Shaping a minibinder against GemA

A tryptophan sits midway along a helix of the regulatory protein GemA from Desulfoplanes formicivorans, offering a broad ring to a 75-residue minibinder. All structures and binding effects here come from modeling, and none has been tested experimentally.

The target sequence: MTRRNMLAKIHIAKKDLGLSDDAYRAILAEVGGAESAGDLDSYGLTRVVAHMRKLGFEPRRSKQNGALPADKASQIKRIWAQCYSLGRPVPEYADGLARKMWGVDRVVWCSHDQLQSMTAALAYQQRREGAETR

The starting binder: SEEELIASLTIEEVVEMMFENTPESRAILKRVLKQMSDEDFIELDRLYLKVKEKREEEEEEEEAEEEEEDEEDDQ

In silico complex, binder last:
């Protein structure tokens, strides 16, 4: 991970946590040992990032981590194809349906029964819109 | 032909088509998915998320640089 990427994560974390400039500078000084992010050495950068994670900052990679389960791959692949047949953005439309139907943020988090229900709902919608179901 | 195009696509090219998201790309992607093995689909999903994250990080880096540029830091 480059220095530039670590600096960007610190700035993103400041915004995500809603830190005031005073709180942000206090973290840089007390945890990182510098008055500005640009003065941080590599150890200071690492410590500041770790501290912001302790305060609740979640890197976007960790929010998206969660490998597609191999035993669900066939069902999810069909769902992506159904969304494309409906002219909808993928995977965003499927994730939105999971959220609307069950409060599940990602289609990859759905159970087998939920995926079966989603497949059926999409097939019904495809038939109503005249979209290809084959 | 469209069949020849589909057979020639790499997973990386499929990801690029997903970001293009035109009506033409969606038609091809639907057919690609129907022919794709489950193993290749798992890789497609992983690569898509990796590229999406990279693009979002680059966008946020640009926004952060516009708001505040620290005194130095880049090698």
């Amino acid at each position: 991970m480059t220095r530039r990427n670590m600096l960007a994560k610190i700035h993103i974390a400041k915004k995500d946590l809603g830190l005031s400039d005073d709180a942000y500078r206090a973290i840089l000084a007390e945890v990182g040992g510098a008055e500005s992010a640009g003065d941080l050495d590599s150890y200071g950068l690492t410590r500041v990032v770790a501290h912001m994670r302790k305060l609740g900052f979640e890197p976007r990679r960790s929010k998206q981590n969660g490998a597609l389960p191999a035993d669900k791959a066939s069902q999810i692949k069909r769902i992506w194809a159904q969304c494309y047949s409906l002219g909808r953005p993928v995977p965003e439309y499927a994730d939105g349906l999971a959220r609307k139907m069950w409060g599940v943020d990602r289609v990859v988090w759905c159970s087998h029964d939920q995926l079966q229900s989603m497949t059926a709902a999409l097939a019904y919608q495809q038939r109503r819109e005249g979209a290809e179901t084959r | 032909s469209e069949e020849e195009l589909i057979a020639s696509l790499t997973i990386e090219e499929v990801v690029e088509m997903m970001f293009e998201n035109t009506p033409e790309s969606r038609a091809i992607l639907k057919r690609v998915l129907k022919q794709m093995s489950d193993e290749d689909f798992i890789e497609l999903d992983r690569l898509y998320l990796k590229v999406k994250e990279k693009r979002e990080e680059e966008e946020e880096e640009e926004e952060a640089e516009e708001e505040e540029e620290d005194e130095e830091d880049d090698q």

That tryptophan is target W80, flanked by K77 and Y84. Replacements are always in the binder, and the residues they touch belong to the target. Each mutant is made from, and compared with, the best binder so far: the working design.

The first mutant combines F to L at position 41, D to I at 45, E to L at 57 and D to T at 73. F41 lies against target L68, A73, I76, K77 and W80, D45 meets L68, and the others lack steady partners. It is predicted to be a far weaker hit and is dropped. I45 reaches I76, W80 and V108, but L41 keeps only A73 and K77. The lost ring is a plausible cause, though not an isolated one.

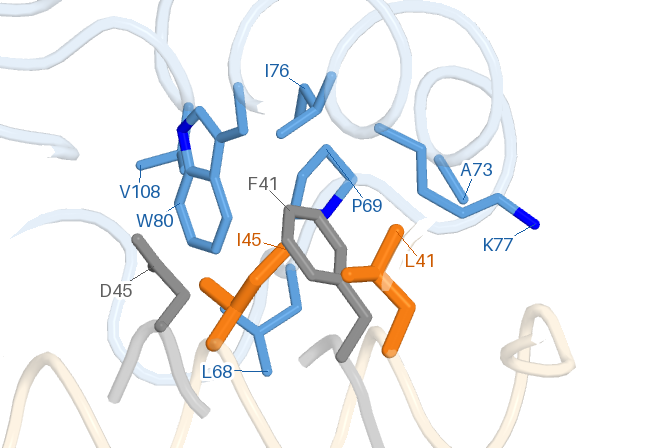
Replacements F to L at 41 and D to I at 45 near target L68 and W80, with old side chains gray, new ones orange and target residues blue. Only one of the repeated predictions is pictured each time, with dashes for its possible hydrogen bonds; the text follows the consensus of the predictions, so the two can differ.

Next come E to A at position 16, V to A at 32, E to N at 53 and E to R at 62. Only E53 has a steady partner, forming a salt bridge with target R61. This mutant is expected to bind more strongly and becomes the working design. N53 only grazes R61, while binder D45 gains a bridge to R106. No single replacement can take the credit.

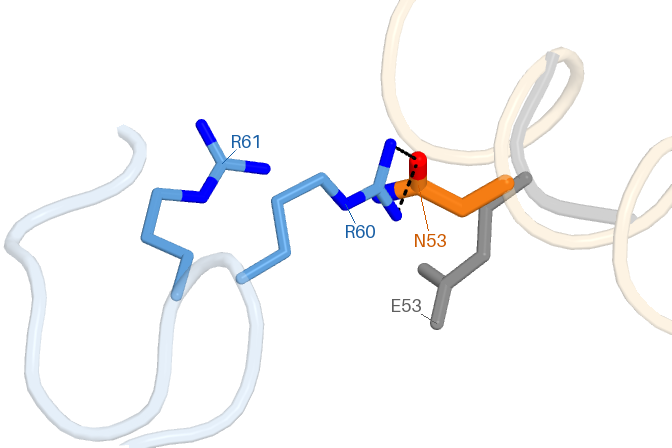
E to N at 53, with target R60 and R61.

K to R at position 34 alters a lysine that brushes target R134. It is likely a wash, so K34 stays. The arginine also only skims E132 and R134.

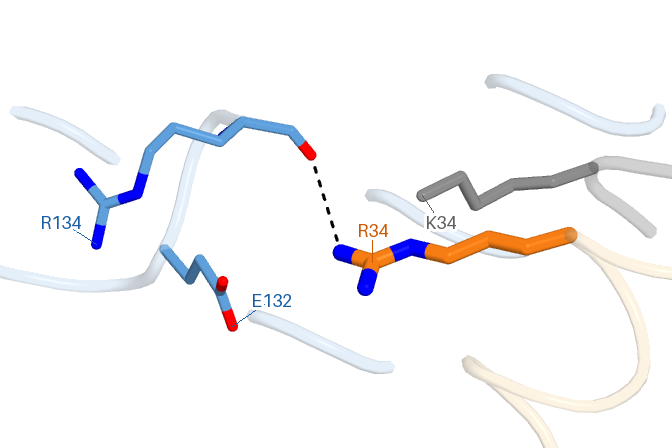
K to R at 34, with target E132 and R134.

L to F at position 33 enlarges a residue nestled among target K77, W80, A81 and Y84. The predicted outcome is a loss of affinity, and L33 stays. The ring loses K77, suggesting that leucine's shape fits this spot better.

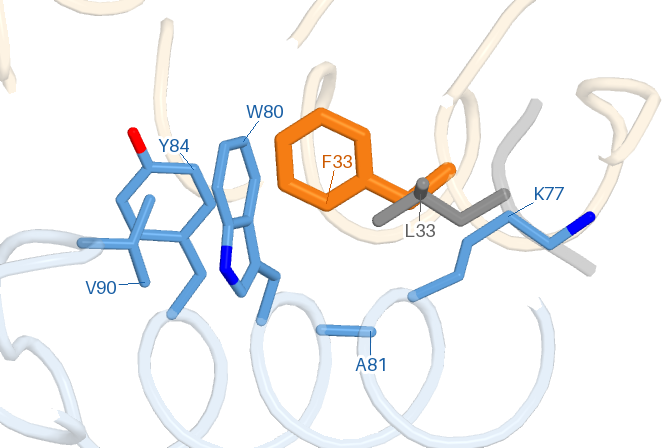
L to F at 33, with target K77, W80 and Y84.

D to T at position 45 removes an aspartate that touches target L68 and pairs with R106. In the model this destabilizes the complex, and it is discarded. Threonine meets L68 and W80, probably too little packing to repay the lost salt bridge.

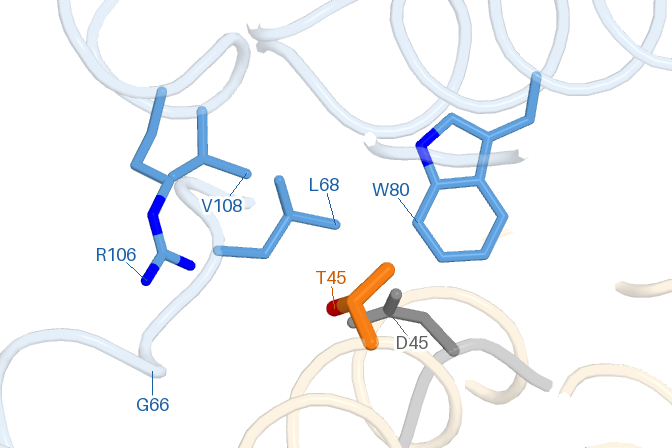
D to T at 45, with target L68, W80 and R106.

D to F at position 45 replaces the same partner of target L68 and R106. Computed binding is enhanced, and F45 joins the working design. The ring spans L68, W80 and V108, apparently covering enough nonpolar surface to outweigh the missing bridge.

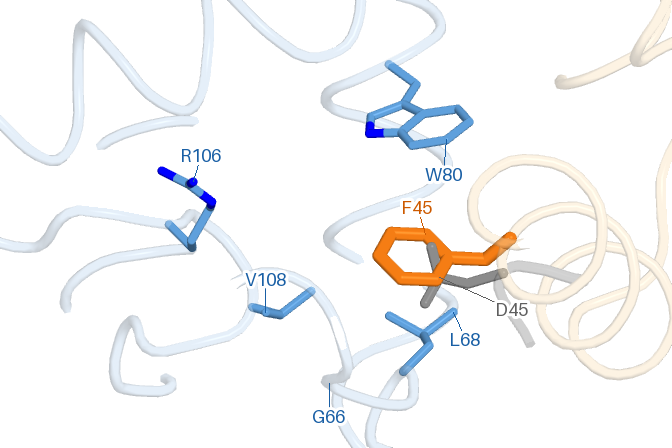
D to F at 45, with target L68, W80 and V108.

Another mutant carries K to R at positions 30 and 52, E to D at 61 and E to L at 65. K30 contacts target S85 and E132, K52 grazes Q64 and E92, and both glutamates touch R4. It is predicted to be a comparable hit and is not kept. R30 adds A81 and the R134 backbone, D61 pairs with K9, and L65 rests on R4, L7 and A8 without the former salt bridge. Gains and losses may cancel.

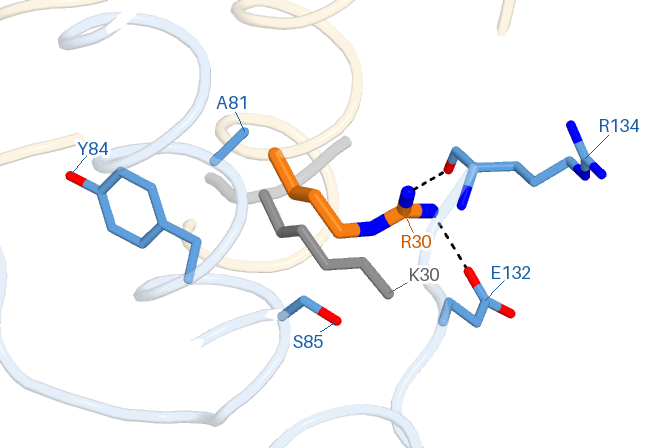
K to R at 30, with target S85, E132 and R134.

With R to K at position 26, which rests on target Y84, the binder is expected to bind about as strongly, so R26 remains. Lysine keeps the charge and the Y84 contact, and its new hydrogen bond to the G87 backbone seems to add little.

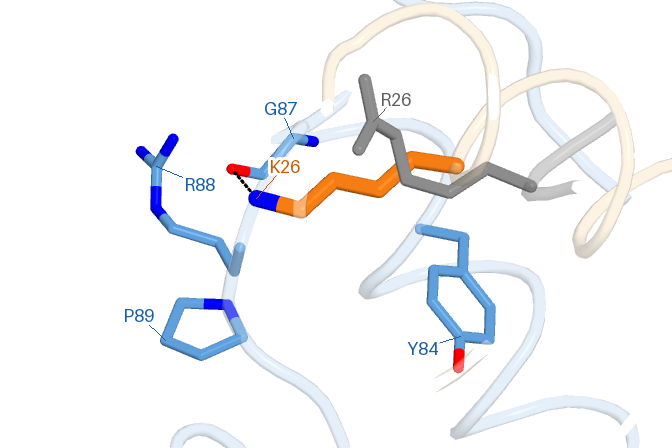
R to K at 26, with target Y84 and G87.

K to R at position 34 returns, with the lysine now hydrogen bonded to the backbone of target R134. It likely makes no difference and is left out. Arginine adds a bond to the T133 backbone, perhaps too near the chain's end to matter.

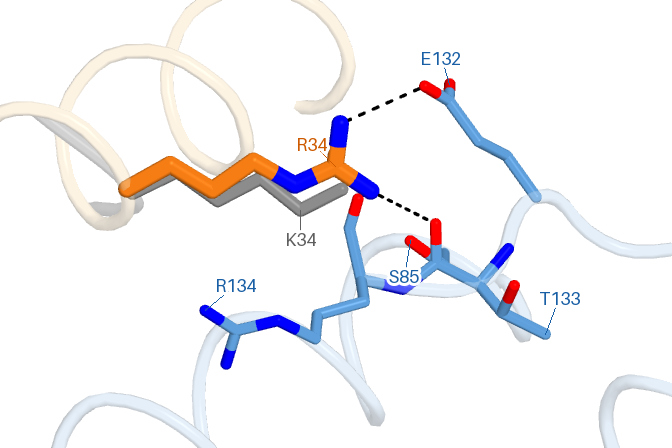
K to R at 34, with target T133 and R134.

M to F at position 18 changes a side chain lying on target W80. The prediction is a large loss of affinity, so M18 stays. Phenylalanine touches Y84 and V90 as well as W80, so the contacts do not explain the loss. A rigid ring may fit poorly where methionine can bend.

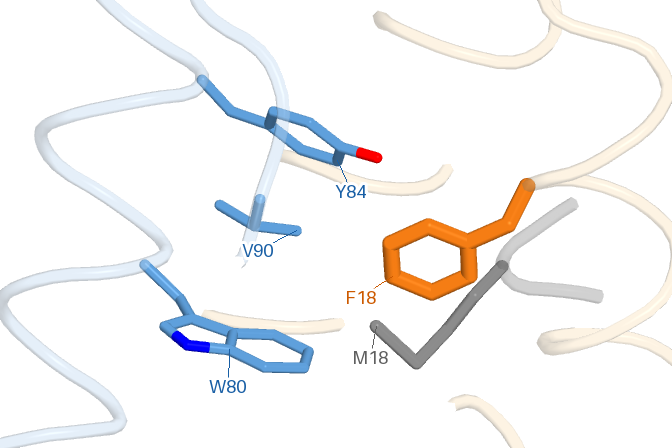
M to F at 18, with target W80, Y84 and V90.

The next mutant has K to A at position 30, F to M at 45, N to K at 53 and E to A at 60. K30 pairs with target E132, F45 covers L68, W80 and V108, N53 brushes Q64, and E60 touches I12. The modeled complex is greatly destabilized, and the mutant is dropped. The binder shifts and the E132 bridge disappears, although M45 keeps the ring's partners. The blame could be shared.

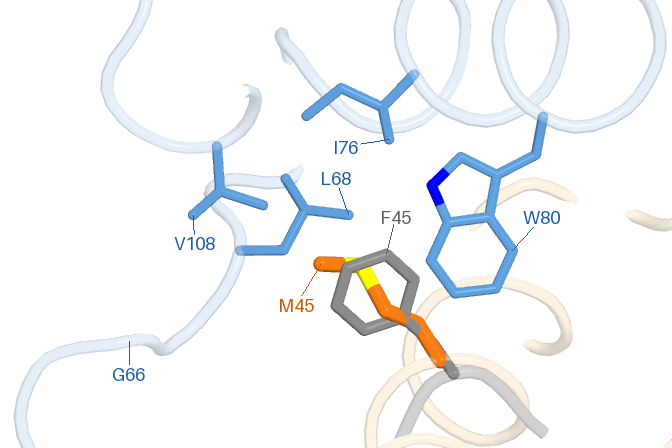
F to M at 45, with target L68, W80 and V108.

F to L at position 45 alone changes the residue covering target L68, W80 and V108. Predicted binding is severely impaired, so F45 stays. The binder shifts, and both L45 and binder F41 lose L68. Being nonpolar seems insufficient here without the ring's reach and flat face.

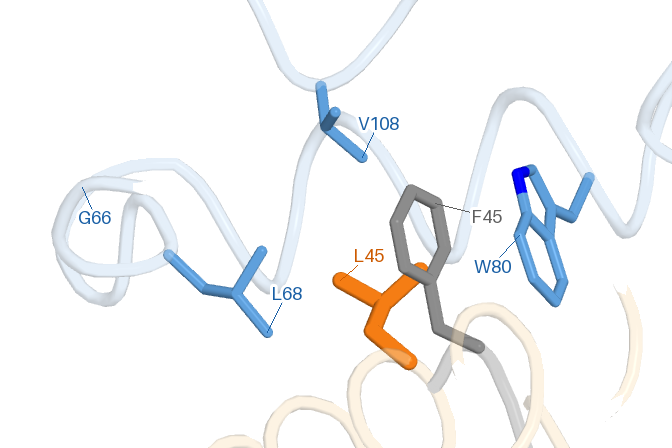
F to L at 45, with target L68, W80 and V108.

Now L to A at position 33 comes with F to K at 41, I to F at 42 and K to Y at 52. L33 and F41 share target K77 and W80, I42 touches L68, A70 and A73, and K52 skims Q64 and E92. This is predicted to be a far weaker hit and is set aside. The binder cannot be placed reliably, so its contacts are unknown. Shrinking one nonpolar residue and putting a positive charge beside K77 could both hurt.

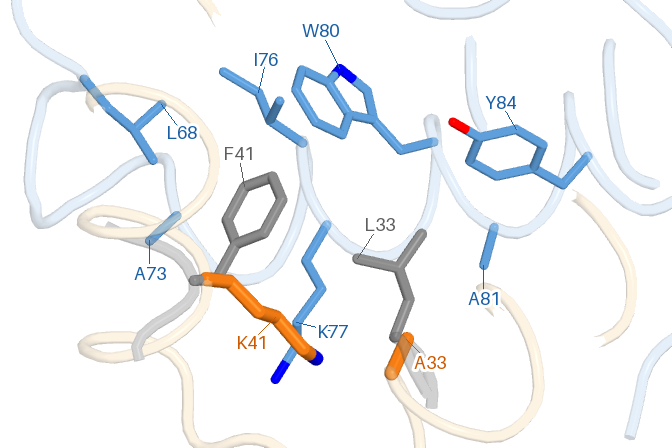
F to K at 41 and L to A at 33, overlaid on the earlier pose by target K77 and W80.

With L to H at position 49, where leucine only brushes target Q64 and G66, the binder is expected to bind more strongly. H49 enters the working design. It settles against both loop residues and hydrogen bonds to Q64, while binder F45 gains Q64, G66 and A67. A polar ring probably suits this loop because it can both pack and bond.

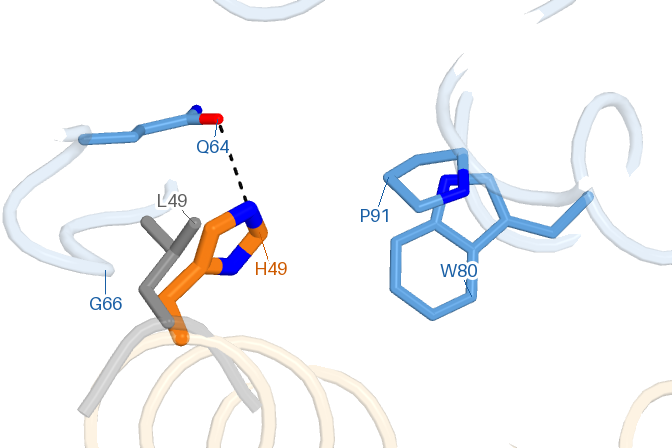
L to H at 49, with target Q64 and G66.

L to I at position 29, against target Y84, is likely a wash, and L29 remains. Isoleucine meets the same tyrosine, presumably offering a similar greasy surface.

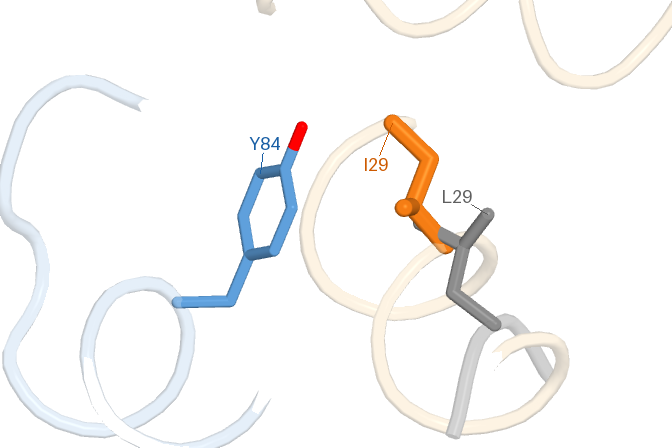
L to I at 29, with target Y84.

E to N at position 56 neutralizes a residue in glancing contact with target K63. Essentially no change in affinity is predicted, so E56 stays. Asparagine touches R61, but binder H49 loses its bond to Q64 and binder E60 its bridge to K63, possibly an even trade.

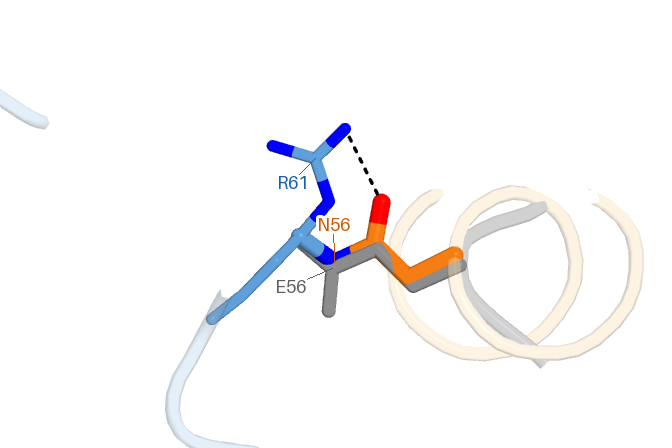
E to N at 56, with target R61.

Another mutant joins I to A at position 42, F to L at 45, R to H at 46 and Y to F at 48. I42 and F45 share target L68, with F45 stretching from the Q64 loop to W80 and V108, while R46 grazes G66 and Y48 rests on P91. The modeled complex is strongly destabilized, and nothing is kept. The binder shifts, A42 hardly reaches L68, and L45 retains only W80 and V108, though F48 adds W80. Leucine at 45 is damaging alone, so it probably contributes.

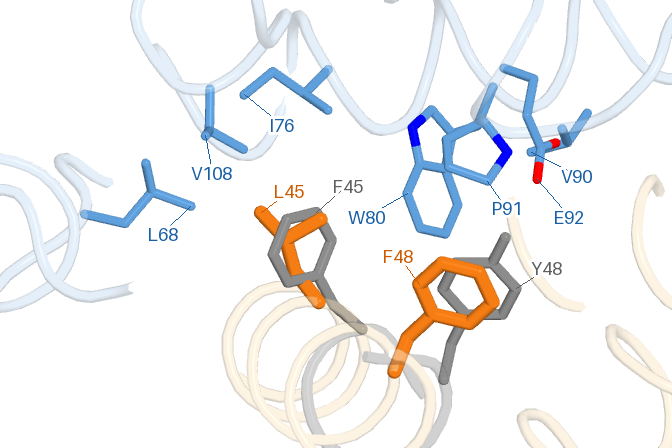
F to L at 45 and Y to F at 48, with target L68, W80 and P91.

M to D at position 36 arrives with E to R at 57 and E to K at 61 and 63. The M36 backbone bonds to target K77, E57 brushes K63, and E61 and E63 pair with R4 and R60 respectively. Computed binding is sharply impaired, and the mutant is discarded. No dependable binding arrangement emerges, but the added positive charges may be repelled by this basic surface.

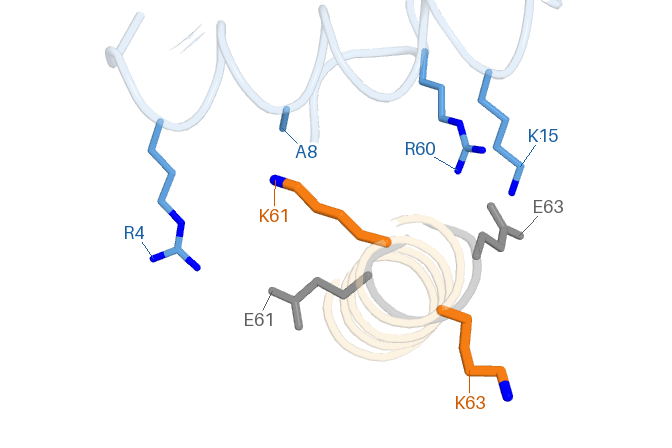
E to K at 61 and 63, overlaid on the earlier pose by target R4 and R60.

E to D at position 63 shortens the acid paired with target R60. It is predicted to be a comparable hit, so E63 stays. Aspartate pairs with K15 instead, suggesting that one basic partner serves about as well as another.

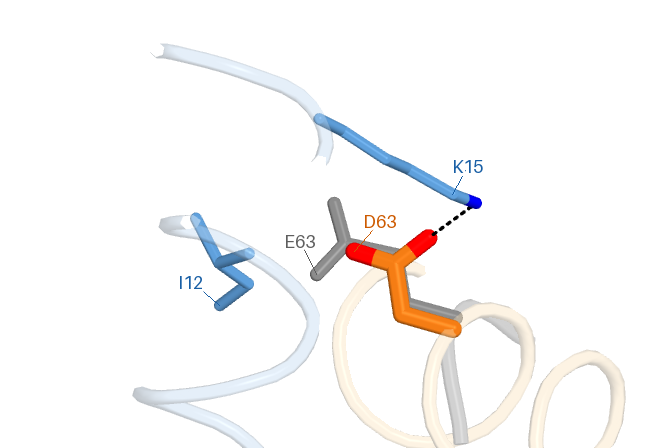
E to D at 63, with target I12 and K15.

The best design overall carries A16, A32, F45, H49, N53 and R62. It is predicted to bind far better than the start, with a confidently modeled interface.

Its sequence: SEEELIASLTIEEVVAMMFENTPESRAILKRALKQMSDEDFIELFRLYHKVKNKREEEEEEREAEEEEEDEEDDQ

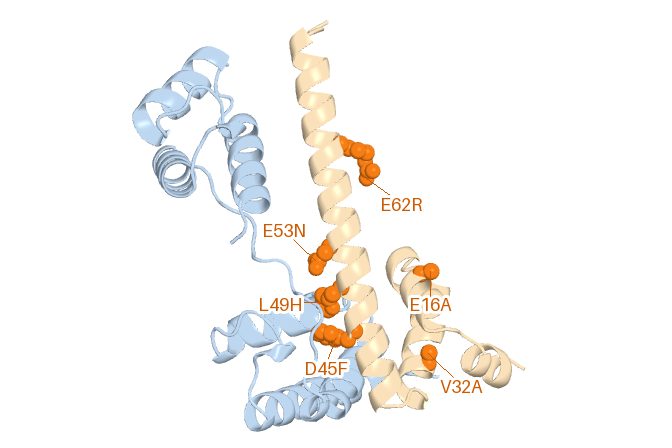
The final complex, with the target pale blue, the binder pale orange and side chains that differ from the start as orange spheres.

The predictions favor a closely fitted nonpolar core around target W80: flexible methionine at binder position 18, leucine at 33, and phenylalanines at 41 and 45, which join I42 in covering target L68. Beside this core they favor histidine at 49, against the target's Q64 loop. Binder D38 pairs with target K77, and acids at 60, 61 and 63 face the target's basic R4, R60 and K63.

Conservative replacements at 26, 29, 34 and 63 appear neutral. The models argue against phenylalanine at 18 or 33 and against giving up the ring at 45. Less certainly, since these come only in combinations, they also discourage replacing F41 or reversing the charges of the acidic stretch.